# Shaping an antibody against an Aquimarina DUF2059 protein

The target is a DUF2059 domain-containing protein from Aquimarina, possibly just one domain of it.

Target sequence: MKNRFIGLVLFFIISLQSIAQQPTLTESVTQYLNINGTTEQYEHAVSSLLVMLKQQYASKNVPDTVWDELSQHKPTAINQIKAMLVSAYRSHFDQVEINDMIDFYKTPTGQQMIKDQTKLTQEDRDKMSFFYNSPTGKKILDESDALNKSVSEISENWSRGLYKSMTALLAEKGYVL

Starting antibody Fv: VH: QVQLQQSGPELVRPGASVKMSCKASGYFFLFSKIHWVKQRPGQALEWIGMIKTYIDKVTLNQKFRGKATLNVDKSSNTAYMQLSSLTSEDSAVYYCARYKGSKLYWGQGTTLTVSS VL: DIQMTQSPASLSASVGETVTITCRASENVYYRLTWYQQKQGKSPQLLVYNFFKLGEGVPSRFSGSGSGTQFSLKINSLQPEDFGGYFCQHYYLSFWTFGGGTKLEVK

Predicted structure:
């Protein structure tokens, strides 16, 4: 009894699964700054600078269209501060540590810390304690002094440069204090 | 050096409200967390709360909920604290403070006297 | 809520003595602890931050130590200018907690 198999020509479409490239350290730090609330913090800082400038220029009758044009520079300003902060974070943390930090801030506990820390439960505090006892958590604490100093200096220099850039744009349009 | 200049002494009646100020020198009050602290004569410091100047977000010690209100005026680099329904227990020196890096810088204090 | 218990509340000592002031946290503290000196009628002045680091211009006779829930400020060879108030501060995120303070007086 012979079994005969008829050969079928099958075209296998090799799905190139996106071999998910592991994110670079730069990409991972960028994600961390977005998820930990830092990016939003600087977005609000740019908006606050524009409010301050509107008040300073109140007597100059600057049209709203000029203010709208200045606000279009916000994405560029945010990208500049993020690039500088990424550089600072990369000097203090490796890929594993940044991944652990991202994973923690993705949790409901991590998000509640950003949203309203007065509403942290005992369960939240226990999860925080567990994280900060980890090797990564201890590294965050050990590096925090140097990192906070670097971030403060970066933020001050960036804000000064942004103020100067915005006042220069106003001057180009004929508005001077 | 970051300087925090606080408003002058206040003498007020029980039941009134008072508003005190904390003005930052330098360019960028906009990135500050301004903390407020109470100290009664001869007593320990008490943390009142903090305001993130860049988003106007306030975190208060629950003891001061309904007592203290924290605000900022971004155009003048000035933080404000209002105390309401004053009693003699509110008589204290009030400090503002902020970080630069990991170092904490204090204002000179505002003395509040609540007298009948 | 984390509570800070500072001891002693008052302490008498002579110039040249070594003293130790202690703060205890009610829970395991993995975060920063700071020590301040406060003269009467003045704002606090930084002594020790980030557990063990001396503030700018602070004499080396001051030192911080501790871990977990127990922290100490040590003052070696007291000088006349060292008499005054001392307190610890713990902070986590935006929350601050102060120790009750220690009044260091000349004997």
């Amino acid at each position: 009894m012979k079994n005969r198999f008829i050969g079928l020509v099958l075209f296998f479409i090799i799905s190139l699964q996106s071999i998910a490239q592991q994110p670079t350290l730069t990409e991972s730090v960028t994600q961390y700054l977005n998820i930990n609330g830092t990016t939003e913090q600087y977005e609000h800082a740019v908006s606050s600078l524009l409010v301050m400038l509107k008040q300073q220029y109140a007597s100059k009758n600057v049209p709203d269209t000029v203010w709208d044009e200045l606000s279009q520079h916000k994405p560029t300003a945010i990208n500049q501060i993020k690039a500088m902060l990424v550089s600072a974070y990369r000097s203090h943390f490796d890929q594993v540590e940044i991944n652990d930090m991202i994973d923690f801030y993705k949790t409901p506990t991590g998000q509640q810390m950003i949203k309203d820390q007065t509403k942290l439960t005992q369960e939240d505090r226990d999860k925080m304690s567990f994280f900060y006892n980890s090797p990564t958590g201890k590294k965050i604490l050990d590096e925090s002094d140097a990192l906070n100093k670097s971030v403060s200096e970066i933020s001050e220099n960036w804000s000064r440069g942004l103020y100067k850039s915005m006042t220069a744009l106003l001057a180009e349009k004929g508005y001077v204090l | 050096q970051v300087q925090l200049q606080q408003s002058g002494p206040e003498l007020v009646r029980p039941g009134a409200s008072v508003k005190m100020s904390c003005k930052a020198s330098g360019y960028f009050f906009l990135f500050s967390k301004i903390h407020w602290v109470k100290q009664r004569p001869g007593q320990a410091l008490e943390w009142i709360g903090m305001i993130k100047t860049y988003i106007d977000k306030v975190t208060l010690n629950q003891k001061f909920r309904g007592k203290a209100t924290l605000n900022v005026d971004k155009s003048s680099n000035t933080a404000y604290m209002q105390l309401s329904s004053l009693t003699s227990e509110d008589s204290a020196v009030y400090y503002c403070a902020r970080y630069k890096g990991s170092k904490l810088y204090w204002g000179q204090g505002t003395t509040l006297t609540v007298s009948s | 809520d984390i509570q800070m218990t500072q001891s002693p509340a008052s302490l008498s000592a002579s110039v040249g003595e070594t003293v130790t002031i202690t703060c205890r946290a009610s829970e395991n503290v993995y975060y920063r602890l700071t020590w301040y000196q406060q003269k009467q009628g003045k704002s606090p002045q930084l002594l020790v931050y980030n557990f063990f680091k001396l503030g700018e211009g602070v004499p080396s006779r001051f030192s911080g130590s501790g871990s977990g829930t127990q922290f100490s400020l040590k003052i070696n060879s007291l000088q006349p200018e060292d008499f005054g108030g001392y307190f610890c501060q713990h902070y986590y995120l935006s929350f601050w907690t102060f120790g009750g303070g220690t009044k260091l007086e000349v004997k």

All structures and binding effects here are computed; none is measured. Numbering runs sequentially along each chain, and binder residues are marked heavy or light.

The starting design sits across a largely helical surface. The heavy chain's first two binding loops cover target Gln41 to Leu49 and Glu156 to Ser159. The light chain meets a target loop at Gln117 and Thr118, and the region from Met128 to Leu141. This is the first working design, which changes only when a mutant outperforms it.

## Mutant 1

Problem: Heavy Tyr54 hydrogen-bonds to target Gln41 and Ser48, light Tyr30 lies against Tyr132, Asn133 and Leu141, and light Arg32 grazes Asp145. Is heavy Tyr54→Trp / light Tyr30→Arg / light Arg32→Leu bad news for predicted binding?

Solution: Yes, predicted binding suffers. Heavy Trp54 keeps the backbone bond to Ser48 but lacks the Gln41 bond, and both light replacements only brush the target. Losing the light Tyr30 ring may be the main cost, though no replacement is tested alone.

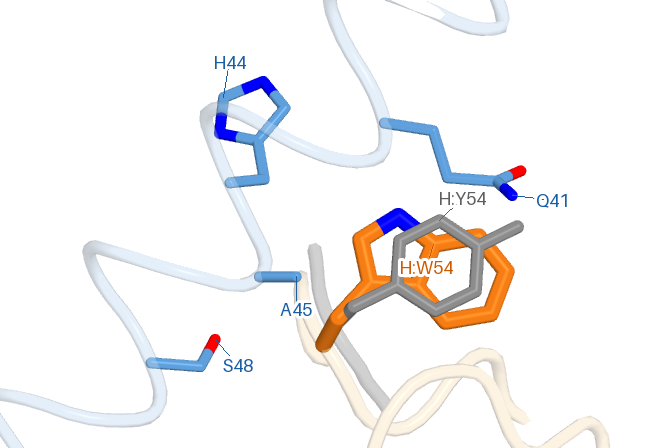
Heavy Tyr54→Trp near Gln41 and Ser48, with the old side chain gray, the new one orange and target residues blue. These views use one predicted model apiece and draw its polar contacts as dashes; some don't hold up in repeat predictions, and the text doesn't count them.

## Mutant 2

Problem: Light Leu93 touches target Gln117 and Met128, light Phe95 covers Gln117 and Thr118, and light Arg32 remains peripheral. Would swapping to light Arg32→Leu / Leu93→Ala / Phe95→Asn improve the working design?

Solution: No, it is a predicted setback. The pose shifts: light Ala93 misses Met128, Asn95 scarcely reaches Thr118, and Leu32 has no lasting contact. The smaller side chains probably bury too little of the target loop.

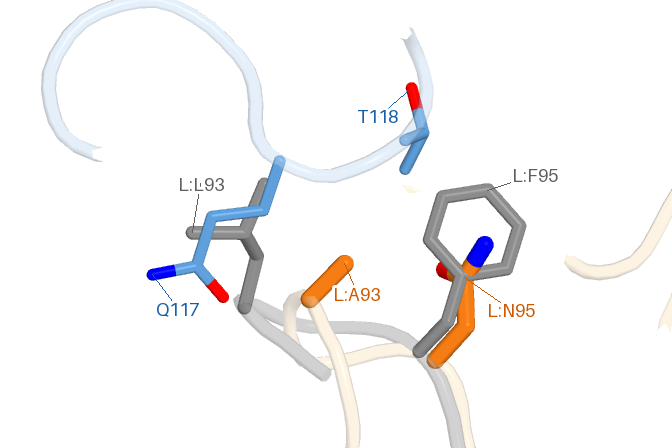
Light Leu93→Ala / Phe95→Asn beside Gln117 and Thr118, with the old binder overlaid on the new pose.

## Mutant 3

Problem: Heavy Ser102 hydrogen-bonds to target Asp145, which light Tyr49 skims, while light Ser94 makes a backbone bond with Gln117. What verdict would you give heavy Ser102→Val / light Tyr49→Phe / light Ser94→Thr?

Solution: Unfavourable; computed binding goes down. Light Thr94 preserves the backbone bond, but heavy Val102 loses its bond and light Phe49 presses against Asp145. Removing two hydroxyls probably leaves that carboxylate short of polar partners.

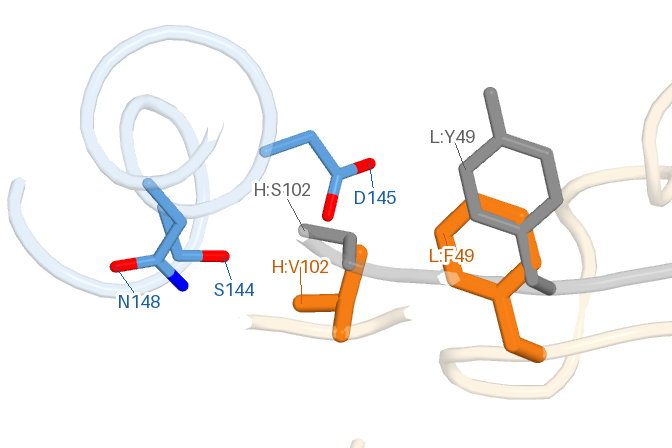
Heavy Ser102→Val / light Tyr49→Phe around Asp145 and Asn148.

## Mutant 4

Problem: Light Asn28 brushes target Asn133, while light Tyr30 hydrogen-bonds to it and contacts Tyr132 and Leu141. Is light Asn28→Ser / Tyr30→Gly bad news?

Solution: Yes, predicted binding suffers badly, and no reliable placement emerges. Glycine removes the entire ring and may loosen the loop, which seems likelier to matter than the marginal asparagine.

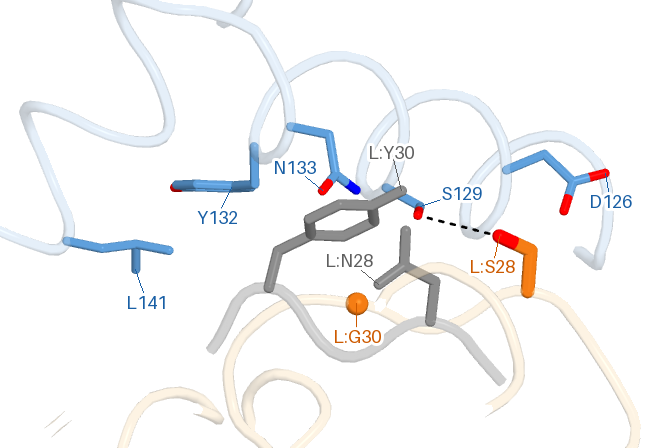
Light Asn28→Ser / Tyr30→Gly near Tyr132, Asn133 and Leu141.

## Mutant 5

Problem: Heavy Leu30 rests on target Ser48 and Leu49, and heavy Phe31 on Tyr42, Ala45 and Trp158. Would heavy Leu30→Phe / Phe31→Leu improve the working design?

Solution: Yes, a predicted improvement, and both replacements carry forward. Heavy Phe30 adds Ala45 and Ser159, while Leu31 keeps Tyr42 and Ala45. Moving the ring plausibly fits this nonpolar patch better, despite losing the Trp158 contact and heavy Tyr54's backbone bond to Ser48.

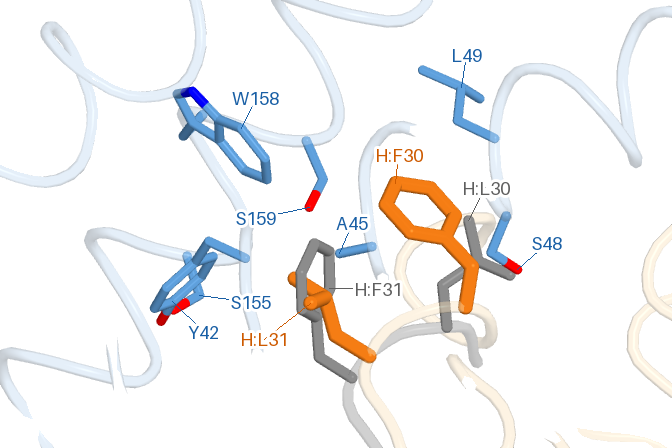
Heavy Leu30→Phe / Phe31→Leu against Tyr42, Ala45, Leu49 and Ser159.

## Mutant 6

Problem: Heavy Phe28 leans on target Glu156, and light Ser94 hydrogen-bonds to Gln117. What is your verdict on heavy Phe28→Asp / light Ser94→Asn?

Solution: Strongly unfavourable; predicted binding drops sharply and the pose becomes uncertain. Aspartate would trade a ring for a negative charge beside Glu156, suggesting repulsion, though the light replacement may contribute.

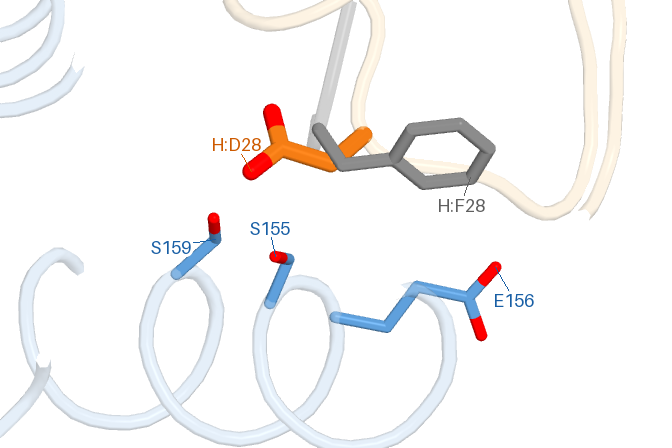
Heavy Phe28→Asp near Glu156 and Ser159, overlaid on the earlier pose.

## Mutant 7

Problem: In the working design, heavy Tyr54 contacts target Gln41 and His44, and light Tyr30 contacts Ser129. Is heavy Tyr54→Trp / light Tyr30→Phe bad news?

Solution: No, good news: predicted binding rises, and both replacements stay. Heavy Trp54 holds the same partners, while light Phe30 spreads across Met128, Ser129 and Tyr132. Elsewhere, heavy Arg98 gains a salt bridge to Glu156. The ring probably settles better without its hydroxyl. Tryptophan's share is unclear, since it also appears in mutant 1.

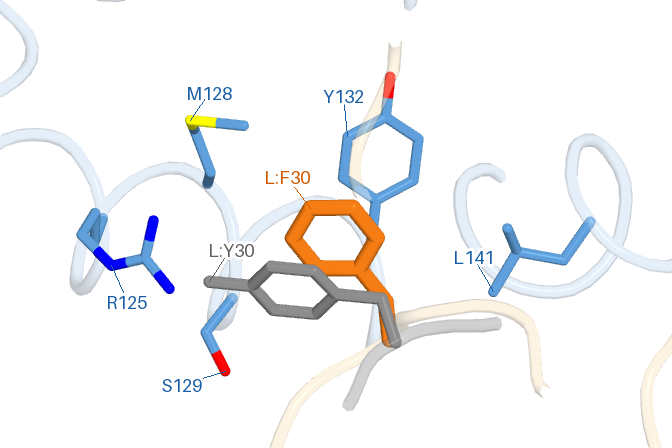
Light Tyr30→Phe beside Met128, Ser129 and Tyr132.

## Mutant 8

Problem: Heavy Phe30 and Leu31 together cover target Tyr42, Ala45 and Leu49, and light Lys53 hydrogen-bonds to the Asp142 backbone. Would heavy Phe30→Lys / heavy Leu31→Ile / light Lys53→Arg improve the working design?

Solution: No, it is a large predicted setback, with no dependable pose. The other two replacements are conservative, so suspicion falls on burying lysine's charge in a nonpolar patch.

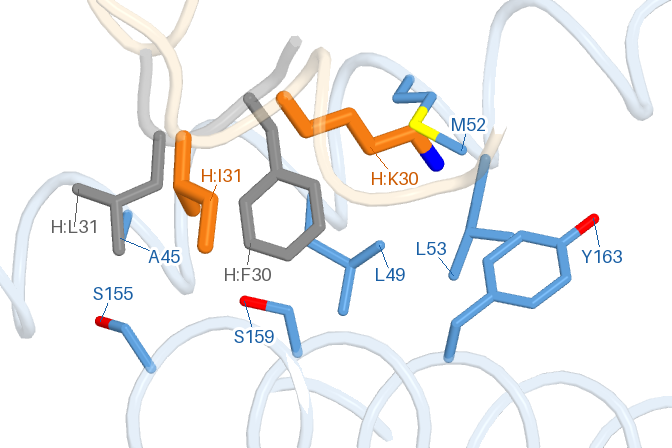
Heavy Phe30→Lys / Leu31→Ile near Ala45, Leu49 and Met52, overlaid on the earlier pose.

## Mutant 9

Problem: Light Arg32 now hydrogen-bonds to target Ser144, and light Phe95 rests on Thr118. What verdict does light Arg32→Tyr / Phe95→Lys deserve?

Solution: Very unfavourable; computed binding falls steeply, and the antibody cannot be placed with confidence. Tyrosine may fail to replace arginine's bond, and lysine may suit the Thr118 contact poorly; the two effects cannot be separated.

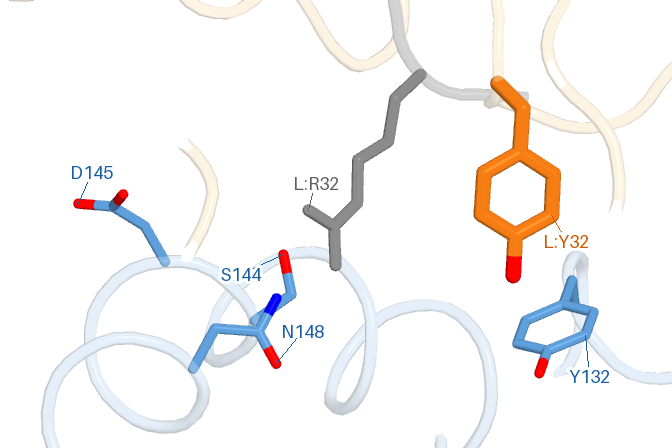
Light Arg32→Tyr near Ser144, Asp145 and Asn148.

## Mutant 10

Problem: Heavy Ser32 has no lasting target contact, light Tyr92 touches target Leu120 and Met128, and light Phe95 touches Thr118. Is heavy Ser32→Tyr / light Tyr92→Leu / light Phe95→Leu bad news?

Solution: No, predicted binding rises, and all three join the working design. Heavy Tyr32 hydrogen-bonds to Ser152 and Glu156, light Leu92 retains Met128, and light Leu95 contacts Gln117 and Thr118. Heavy Phe28 also shifts onto Ala45 and Leu49. Tyrosine's longer reach plausibly helps, while position 95 seems to need nonpolar bulk but no ring.

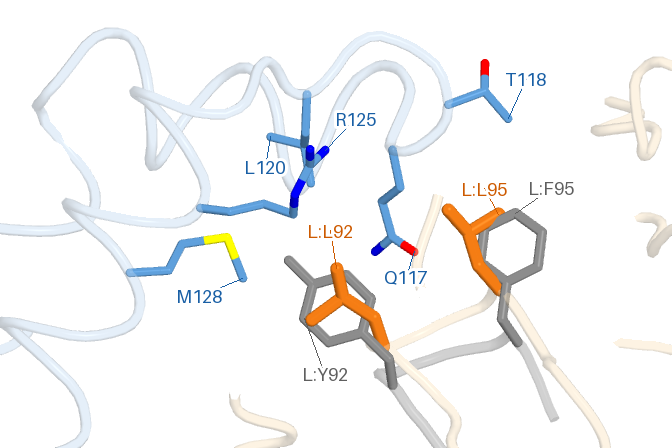
Light Tyr92→Leu / Phe95→Leu near Gln117, Thr118 and Met128.

## Mutant 11

Problem: Heavy Thr53 skims target Ser48, and light Ser94 makes a backbone bond with Gln117. Would heavy Thr53→Pro / light Ser94→Gly improve the working design?

Solution: No, it is a major predicted setback. Heavy Pro53 makes no stable contact and light Gly94 loses the bond. Heavy Phe28, Lys74 and Ser75 lose hydrogen bonds too, although heavy Lys100 gains a salt bridge. Proline's rigidity and glycine's flexibility may each disturb a loop.

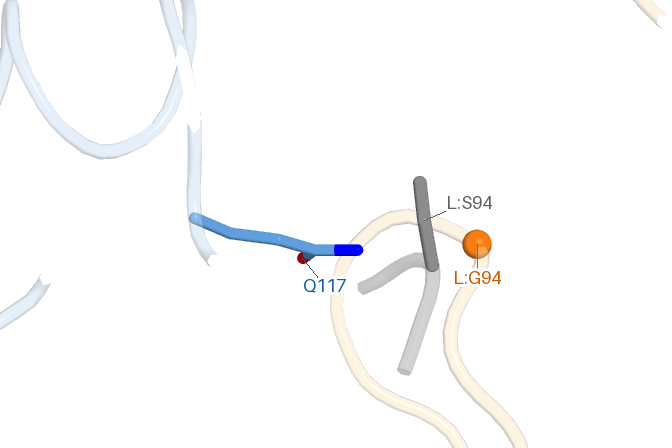
Light Ser94→Gly beside Gln117.

## Mutant 12

Problem: Heavy Lys52 hydrogen-bonds to the target Ile114 backbone, heavy Lys100 grazes Ser152, and light Arg32 grazes Leu141. How would you judge heavy Lys52→Asn / heavy Lys100→Gln / light Arg32→Leu?

Solution: Highly unfavourable; predicted binding goes far down. Heavy Asn52 loses the Ile114 bond, heavy Gln100 has no persistent contact, and light Leu32 remains marginal. Removing three positive charges may weaken attraction to acidic Asp145 and Glu156, though direct contacts explain the drop only partly.

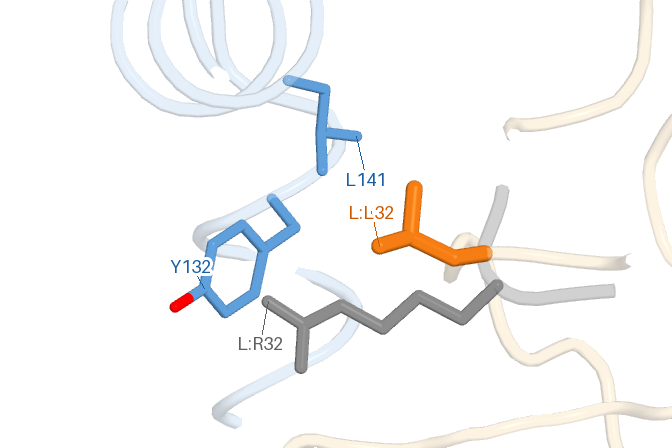
Light Arg32→Leu near Tyr132 and Leu141.

## Mutant 13

Problem: Heavy Thr59 brushes target Asp116 and Thr118, heavy Gly101 brushes Asn148, and light Phe51 has no regular target partner. Is heavy Thr59→Tyr / heavy Gly101→Tyr / light Phe51→Ala bad news?

Solution: No, good news: computed binding rises, and all three are kept. Heavy Tyr59 lies against Gln117 and Thr118, heavy Tyr101 covers Asn148, Val151 and Ser152, and light Ala51 stays clear. The rings probably fill unused space, outweighing losses such as heavy Tyr32's bond to Ser152.

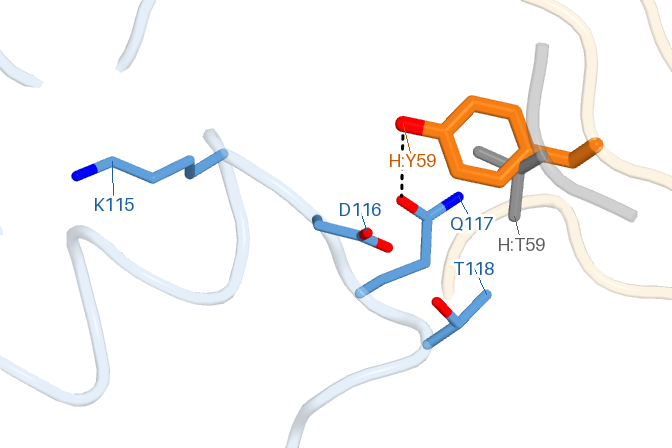
Heavy Thr59→Tyr beside Asp116, Gln117 and Thr118.

## Mutant 14

Problem: Heavy Phe30 covers target Ala45, Ser48, Leu49 and Met52, while light Asn28 skims Ser129. Would heavy Phe30→Ser / light Asn28→Arg improve the working design?

Solution: No, it is a severe predicted setback. Heavy Ser30 hydrogen-bonds to Ser48 but gives up the nonpolar packing, and light Arg28 remains peripheral. A hydrogen bond apparently cannot repay the loss of the buried ring.

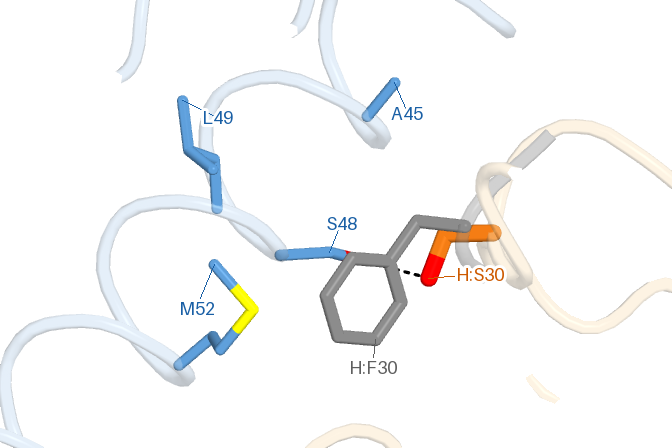
Heavy Phe30→Ser near Ala45, Ser48, Leu49 and Met52.

## What this target wants

The best design is mutant 13, which also carries the replacements of mutants 5, 7 and 10. It is predicted to bind far better than the start, with a confidently modelled interface.

Final sequence: VH: QVQLQQSGPELVRPGASVKMSCKASGYFFFLYKIHWVKQRPGQALEWIGMIKTWIDKVYLNQKFRGKATLNVDKSSNTAYMQLSSLTSEDSAVYYCARYKYSKLYWGQGTTLTVSS VL: DIQMTQSPASLSASVGETVTITCRASENVFYRLTWYQQKQGKSPQLLVYNAFKLGEGVPSRFSGSGSGTQFSLKINSLQPEDFGGYFCQHYLLSLWTFGGGTKLEVK

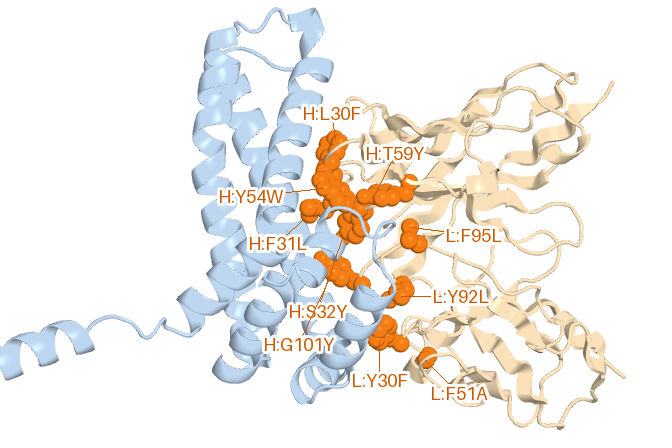
The final complex, with the target pale blue, the binder pale orange and side chains that differ from the start as orange spheres.

The predictions favour nonpolar cover for target Tyr42, Ala45, Leu49 and Met52, supplied by heavy Phe28, Phe30 and Leu31, with heavy Trp54 alongside on Gln41 and His44. They also favour rings at light 30 against Met128 and Tyr132, and at heavy 101 against Val151. The Gln117–Thr118 loop suits heavy Tyr59 and leucines at light 93 and 95. The acidic residues suit hydrogen-bond donors or positive charges: heavy Tyr32 for Glu156, and light Tyr49 and Lys53 for Asp145.

Because replacements come in groups, the cautions are inferences. The predictions argue against charged or small polar residues at heavy 28, heavy 30 and light 95, losing the ring at light 30, stripping hydroxyls around Asp145, removing several positive charges together, and pairing proline at heavy 53 with glycine at light 94.